# Refining a nanobody against a Nocardia DUF4254 protein

The target is a DUF4254 domain-containing protein from Nocardia, possibly just one domain of it. The binder is a nanobody, numbered sequentially along its chain like the target. All structures here, and all verdicts on binding, come from computation rather than experiment.

Target: MTITTSPELVDARVPRDRVAAETTSDQHSLPDWHQLLAAFRGEIGRLPGDNLVTRWASDFASLHRVRHLNPNRSAEIDCRRRQIVILVDSWTETYVTTTSHGGSSRRSFGAAADLLAAAYVAAEYCLMAAEDASAAPVHAAWERVAELACRWNDLVAENPGRWQPSGVADQDRR

Starting nanobody: QVQLVETGGGLVQPGGSLRLSCTASGFTVSNRFMTWYRQAPGKQRELVAVISALDDRTNYTDSVRGRFTISRDNTKNMVYLQMNSLKPEDTAVYYCNVLGSDSWGQGTQVTVSS

This is the structural model for those sequences.
């Protein structure tokens, strides 16, 4: 068995017969922070035709929740998260990142998404652990999420997609 | 497509009880942090209760702790808020939502008056 791949996250294999039918103009665009948070909430990124980064974002959030409830599985889960980071980064290299700007445009979108998912899940459980659900530590945890969401959007704005069908802003002006 | 519909509000006397219901469509409430918020006239919307994903732990604001109970029925894809010992200051429109979402339904009015 090839333990360095993502075998338990191969839900992508399930809908092989639906790939072409679900192609949309946003299949090759990075989600913005609203879409990432929606994926963490399970509102998007659950269907075989959904943007792969939103599906991987949903997986990050699920892994962080399982990690929170099962600390003895943390090494296994951390390995799975690292594999997803690699998948996101490989995807962004194919569809987003170019070498036309600066010496290194290879920021790890996977690491950024994983960090935001970790902060999001931490804020969820901070709310559960607080003596009062409206307490200041809960507010601070959600402010951290907002800060990281802004950093994610900054990464997206610096790296417009290479694959922009007509009907979505073409990145040729970059 | 994704909708949350709140029902069960009404007029009740102080000390009374109501049970609010939230019906979700377009997604499942299982494995999600579900919440109730409320908004009194001229006030900001405030969190009231939360039920955690996976293990159904709950938390509340201090103003409702011990009086309100959030629960979930995954078979019916519904979330509930049982409100007991109601006070006039509980008067508000109550909203169900997924924690962290800024998409709001119509809500359900709860009025507690003598």

The nanobody sits across the target helix carrying Glu124, Tyr125, Leu127 and Met128, touching it through CDR1, CDR2, CDR3 and the framework. CDR2 also reaches target Arg65 and Leu69, while CDR1 and CDR3 meet target Arg41. Each step modifies the parent sequence, meaning the best design so far.

## 1. R57K

In CDR2, Arg57 rests against target Met128. The R57K variant looks, in the model, like a better binder than the parent sequence. Lys57 keeps the positive charge but only grazes Met128, so the contacts do not explain the gain. R57K is carried forward.

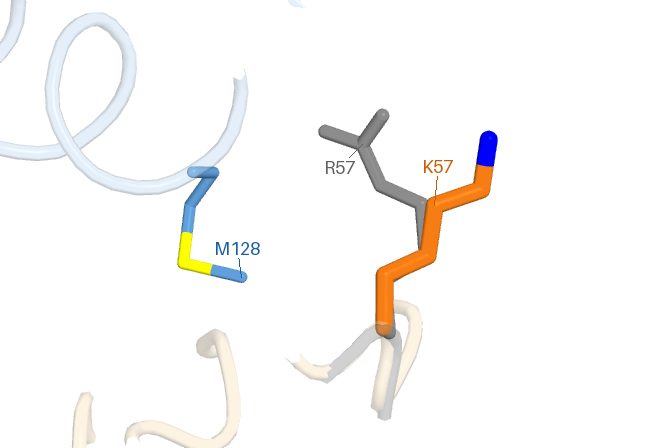
R57K beside target Met128, with the old binder overlaid on the new pose: old side chain gray, new orange, target residues blue. Dashes in these pictures mark polar contacts in a single prediction; only those that persist from model to model count as bonds in the text.

## 2. R32H + D102Y

Arg32 in CDR1 hydrogen-bonds to the backbone of target Arg41 and Gly42, close to the like-charged Arg46. Asp102 in CDR3 forms a salt bridge with target Arg16 but also lies near Asp11. Following R32H + D102Y, the nanobody is predicted to bind far less tightly.

His32 keeps only the Arg41 bond, and Tyr102 leans on target Pro7 and Asp11. Contacts made by binder Leu54, Asp55 and Ser101 also lapse. The lost polar pairings may matter, though neither substitution is tested alone.

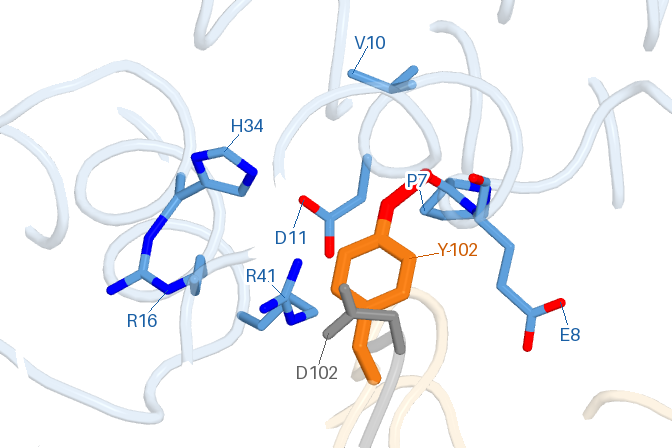
D102Y with target Pro7, Asp11 and Arg16.

## 3. V50L + V98Y

Val50 in CDR2 touches target Leu127 and Met128, and Val98 in CDR3 touches target Arg41. For V50L + V98Y, the model expects binding to fall sharply. No reliable pose emerges. Leucine's different branching or tyrosine's bulk could crowd the interface.

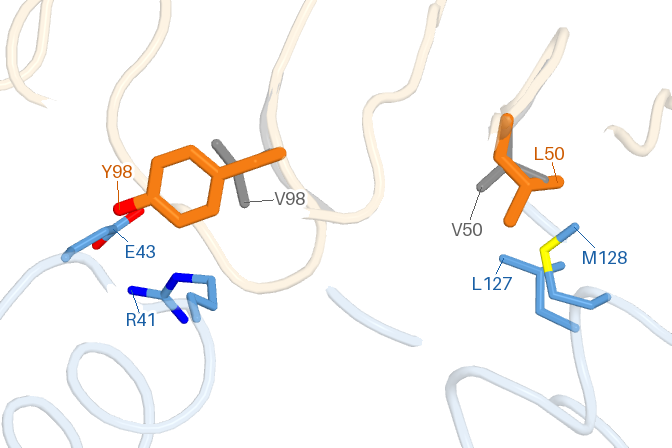
V50L + V98Y overlaid on the parent's pose, near target Arg41, Leu127 and Met128.

## 4. S52L

Ser52 in CDR2 lies against target Met128. S52L renders the nanobody much less potent in predicted binding, and the model cannot place it with confidence. Leucine would ordinarily suit a methionine neighbor, so the likely problem is lack of room.

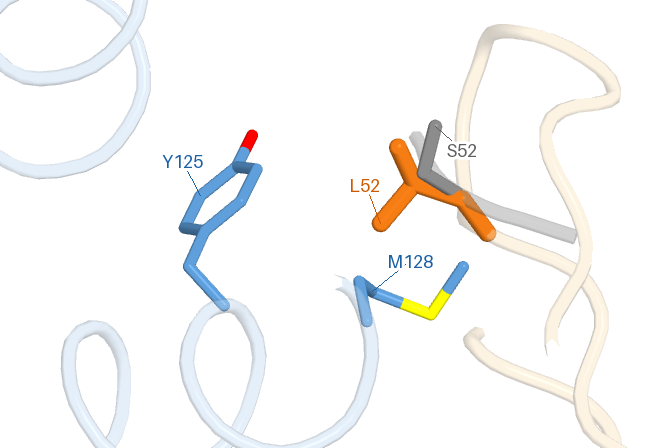
S52L with target Tyr125 and Met128.

## 5. S52M + L99H

Ser52 changes again, along with Leu99 in CDR3, which contacts target Glu124, Leu127 and Trp142 and hydrogen-bonds through its backbone to Tyr120. Per the model, binding after S52M + L99H moves steeply downward, leaving the pose uncertain. Methionine may overfill position 52 despite its flexibility, and polar histidine may suit Leu99's largely nonpolar surroundings poorly.

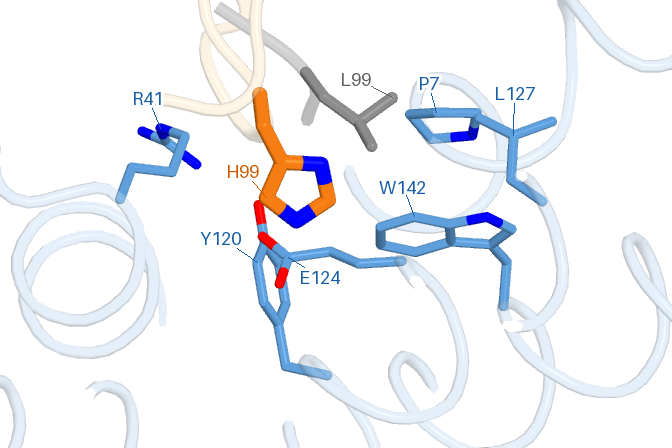
L99H overlaid on the parent's pose, near target Tyr120, Glu124, Leu127 and Trp142.

## 6. L54I + D102N

Leu54 in CDR2 touches target Arg65 and Leu69, while Asp102 pairs with target Arg16. When L54I + D102N is introduced into the parent sequence, predicted binding is weakened.

Ile54 keeps both partners. Asn102 replaces repulsion from target Asp11 with a hydrogen bond, but gives up the salt bridge. That may be a poor trade, although isoleucine's shape could also contribute.

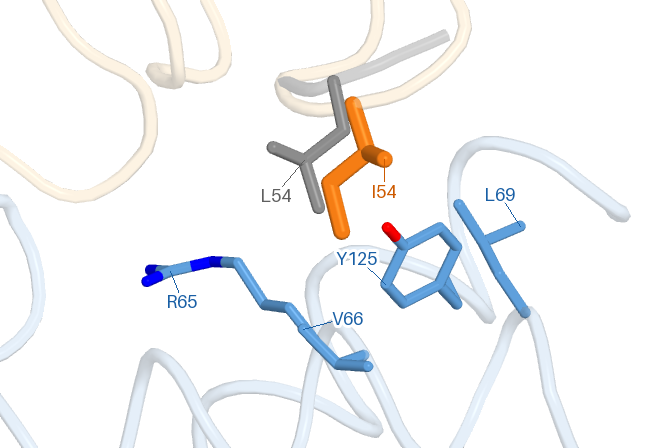
L54I with target Arg65, Val66, Leu69 and Tyr125.

## 7. S52I + A53P

Next to Ser52 and its Met128 contact, binder Ala53 brushes target Arg65 and Tyr125. The S52I + A53P variant looks like a far worse binder in the model, with no dependable pose. Extra bulk at 52 is again a suspect, and proline may distort CDR2.

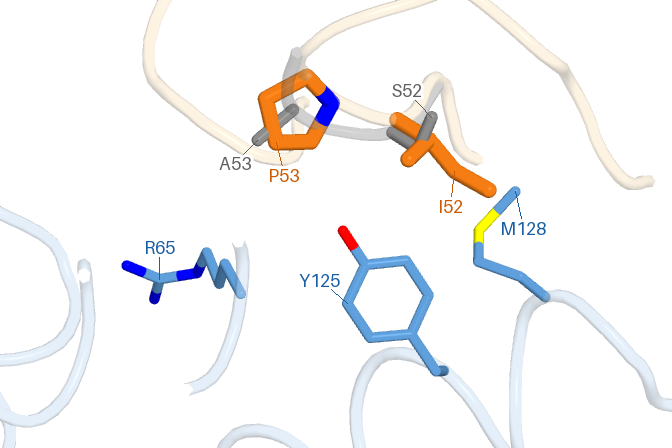
S52I + A53P overlaid on the parent's pose, near target Arg65, Tyr125 and Met128.

## 8. T58R + S101N

Thr58 in CDR2 just reaches target Met128, and Ser101 in CDR3 rests on target Arg41. Following T58R + S101N, the nanobody is expected to bind much less tightly. Both side chains grow, but with the complex unresolved, neither can be singled out.

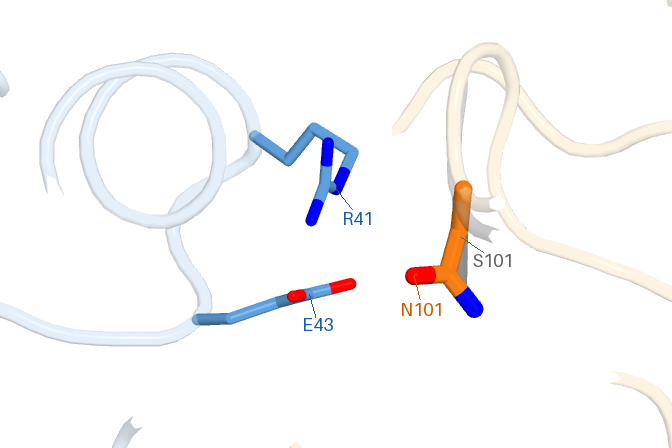
S101N overlaid on the parent's pose, near target Arg41 and Glu43.

## 9. G100L

Gly100 in CDR3 makes a backbone hydrogen bond to target Arg41. For G100L, the model expects binding to fall a long way.

Leu100 reaches target Tyr120 and Trp142, but the nanobody shifts. The Arg41 bond disappears, as do Leu99's bond to Tyr120 and the contacts of binder Leu47 and Ser101. The new hydrophobic contacts apparently cannot repay the loss of the close fit that glycine allows.

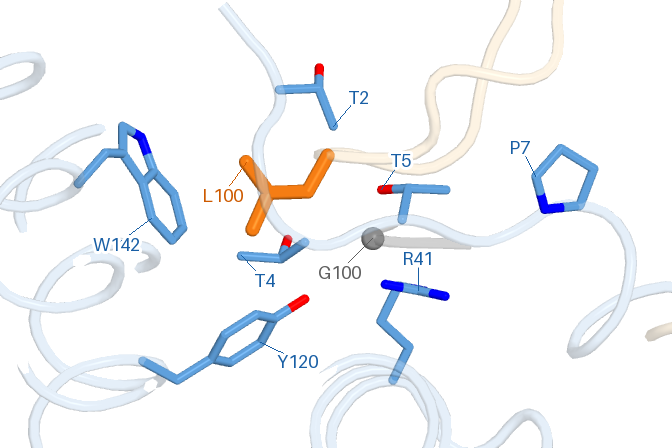
G100L with target Arg41, Tyr120 and Trp142.

## 10. A53S

Ala53 only skims target Arg65 and Tyr125, yet A53S renders the nanobody less potent in predicted binding. Ser53 finds no lasting partner, and neighboring Leu54 and Asp55 lose touch with target Arg65 and Leu69, respectively. The hydroxyl may unsettle this part of CDR2.

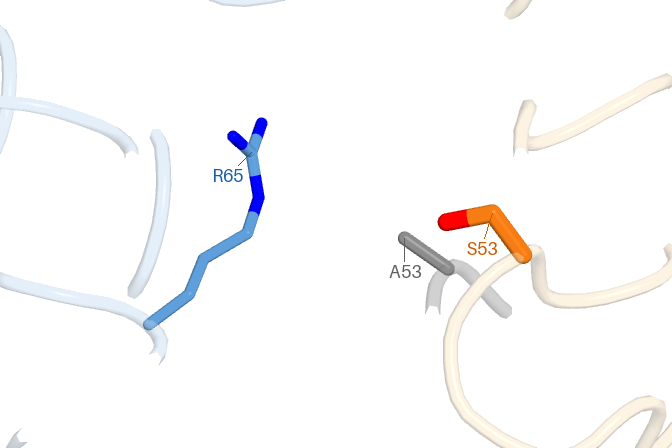
A53S beside target Arg65.

## 11. F33E + D102H

Phe33 in CDR1 lies across target Glu124, Tyr125 and Met128, and Asp102 supplies the Arg16 salt bridge. Per the model, binding after F33E + D102H moves far downward, and no convincing complex forms. Replacing an aromatic ring with a negative charge near Glu124 is a plausible cause, possibly compounded by removing Asp102's charge.

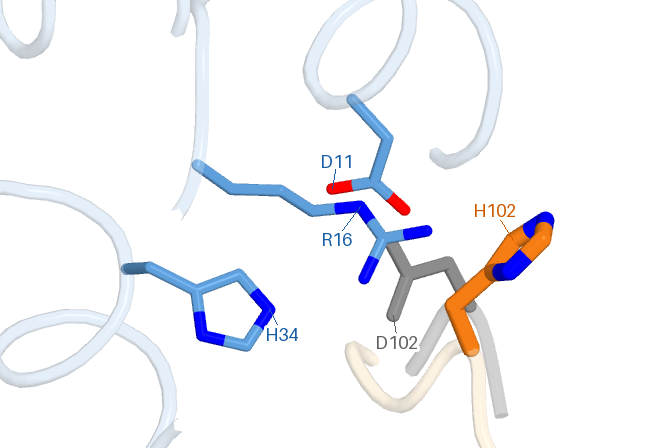
D102H overlaid on the parent's pose, near target Asp11, Arg16 and His34.

## 12. V29I + A53S

Val29 in CDR1 has no stable target contact, and Ala53 sits lightly by target Arg65 and Tyr125. When V29I + A53S is introduced, predicted binding is weakened.

Ile29 also stays clear of the target. Ser53 keeps alanine's faint contacts this time, but binder Asp55 again loses Leu69. Given step 10, A53S could account for the decline.

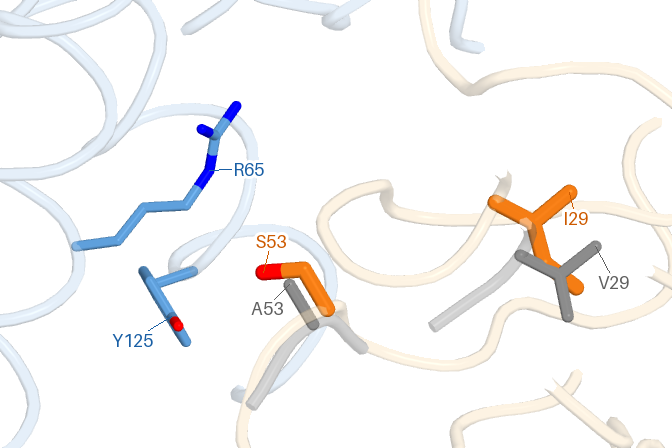
V29I + A53S with target Arg65 and Tyr125.

## 13. S52I + S101R

These serines touch target Met128 and Arg41, respectively. The S52I + S101R variant looks like a much worse binder to the model, which finds no trustworthy pose. Beyond probable crowding at 52, Arg101 would bring positive charge toward Arg41.

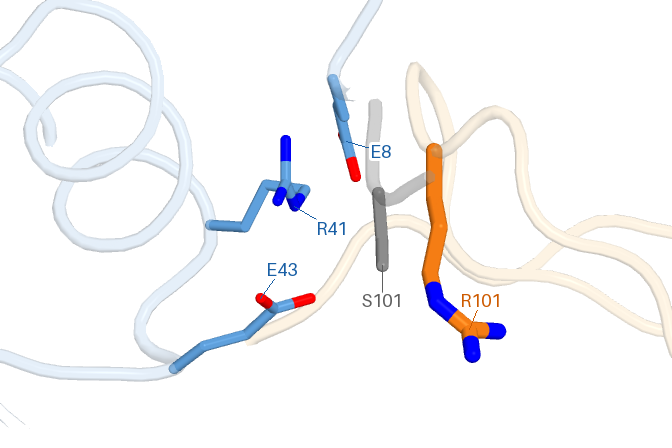
S101R with target Glu8, Arg41 and Glu43.

## 14. N59T + S101I

Asn59 in CDR2 hydrogen-bonds to the backbone of target Leu127 and Ala130, where the helix ends, and touches Met128. Ser101 contacts target Arg41. Following N59T + S101I, the nanobody is predicted to bind far less tightly, and its placement becomes doubtful. Threonine may be too short for those bonds, or isoleucine too bulky at 101.

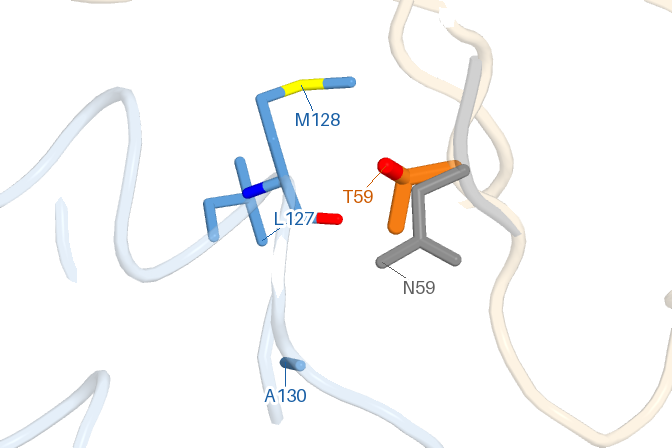
N59T overlaid on the parent's pose, near target Leu127, Met128 and Ala130.

## 15. N59D + S101D

The same binder residues, at the helix end and beside Arg41, now become aspartates. For N59D + S101D, the model expects binding to fall steeply, again without a credible pose. Unlike asparagine, a charged aspartate side chain cannot donate hydrogen bonds to backbone carbonyls, which may outweigh any attraction between Asp101 and Arg41.

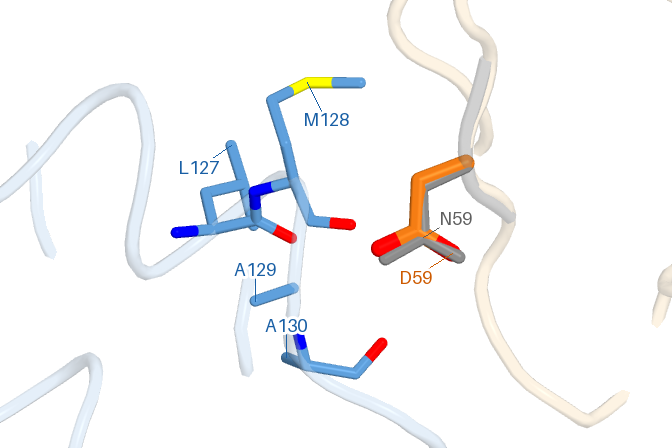
N59D overlaid on the parent's pose, near target Leu127, Met128, Ala129 and Ala130.

## 16. L99N + D102Q

Leu99 nestles among target Glu124, Leu127 and Trp142, and Asp102 pairs with target Arg16. L99N + D102Q renders the nanobody far less potent in predicted binding, with no settled pose. As in step 5, a polar residue at 99 may forfeit hydrophobic packing, and glutamine cannot form the salt bridge.

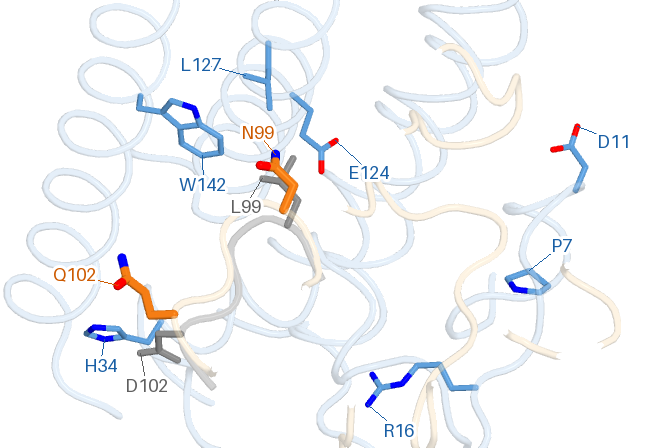
L99N + D102Q with target Asp11, Arg16, Leu127 and Trp142.

## 17. R32G + V50I

Arg32 bonds to the target backbone at Arg41 and Gly42, near positive Arg46, while Val50 touches target Leu127 and Met128. Per the model, binding after R32G + V50I moves upward, and both substitutions join R57K in the parent sequence.

Gly32 only grazes Arg41, and Ile50 keeps valine's partners. Binder Val2 and Phe27 now reach target Glu43 and Gly42, respectively, while the binder's Asp62 and Arg65 lose contact with target Asp132 and Glu131.

Removing arginine may relieve repulsion and let the nanobody settle against the Gly42 loop. However, His32 also dropped that charge and belonged to a losing pair. Isoleucine may instead fill its space better while keeping valine's branching, so the credit cannot be assigned.

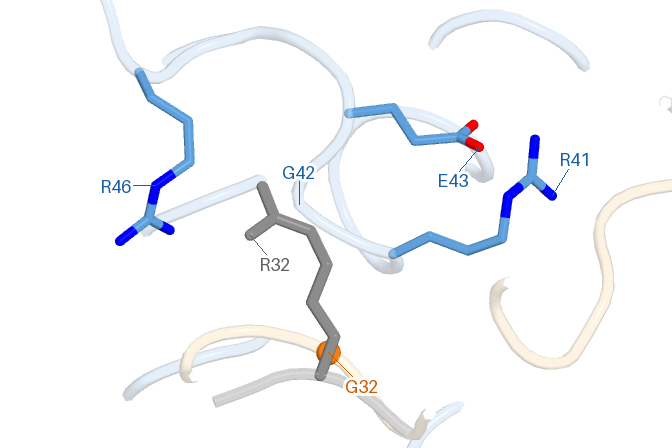
R32G with target Arg41, Gly42, Glu43 and Arg46.

## 18. F33L

Phe33 spans target Glu124, Tyr125 and Met128. When F33L is introduced into the parent sequence, predicted binding is greatly weakened and the pose is no longer secure. Leucine is still hydrophobic, which suggests that the ring's size and flat shape matter.

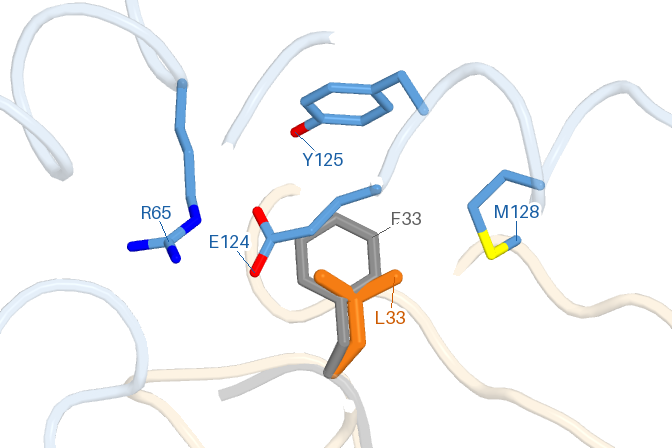
F33L overlaid on the parent's pose, near target Glu124, Tyr125 and Met128.

## What this target wants

The best design comes from step 17 and carries R32G + V50I + R57K. It is predicted to bind far better than the start, with a confidently modelled interface.

Final nanobody: QVQLVETGGGLVQPGGSLRLSCTASGFTVSNGFMTWYRQAPGKQRELVAIISALDDKTNYTDSVRGRFTISRDNTKNMVYLQMNSLKPEDTAVYYCNVLGSDSWGQGTQVTVSS

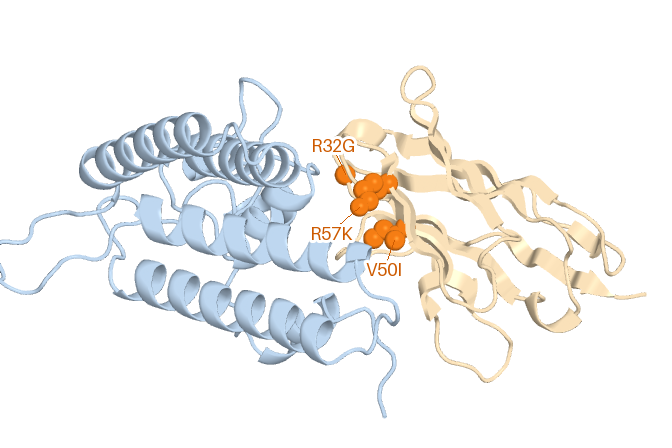
The final complex, with the target pale blue, the binder pale orange and side chains that differ from the start as orange spheres.

The predictions favor close, mostly nonpolar packing along the target helix from Glu124 to Met128. On the binder, this means an aromatic ring at 33, valine or isoleucine at 50, and leucine at 47 and 99, with Asn59 bonding to the backbone at the helix end. Ser52, Ala53 and Gly100 appear to need to stay small, and enlarging them is disfavored even where a hydrophobic partner is close.

At the edges, the predictions favor lysine over arginine at 57 and, alongside Ile50, glycine at 32. Leu54, Val98, Ser101 and Asp102 are worth keeping, though the evidence comes only from paired substitutions and the Arg16 salt bridge is not seen in the final model. The main things to avoid are polar residues at 33 or 99, loss of the amide at 59, and bulk that pushes the nanobody off the helix.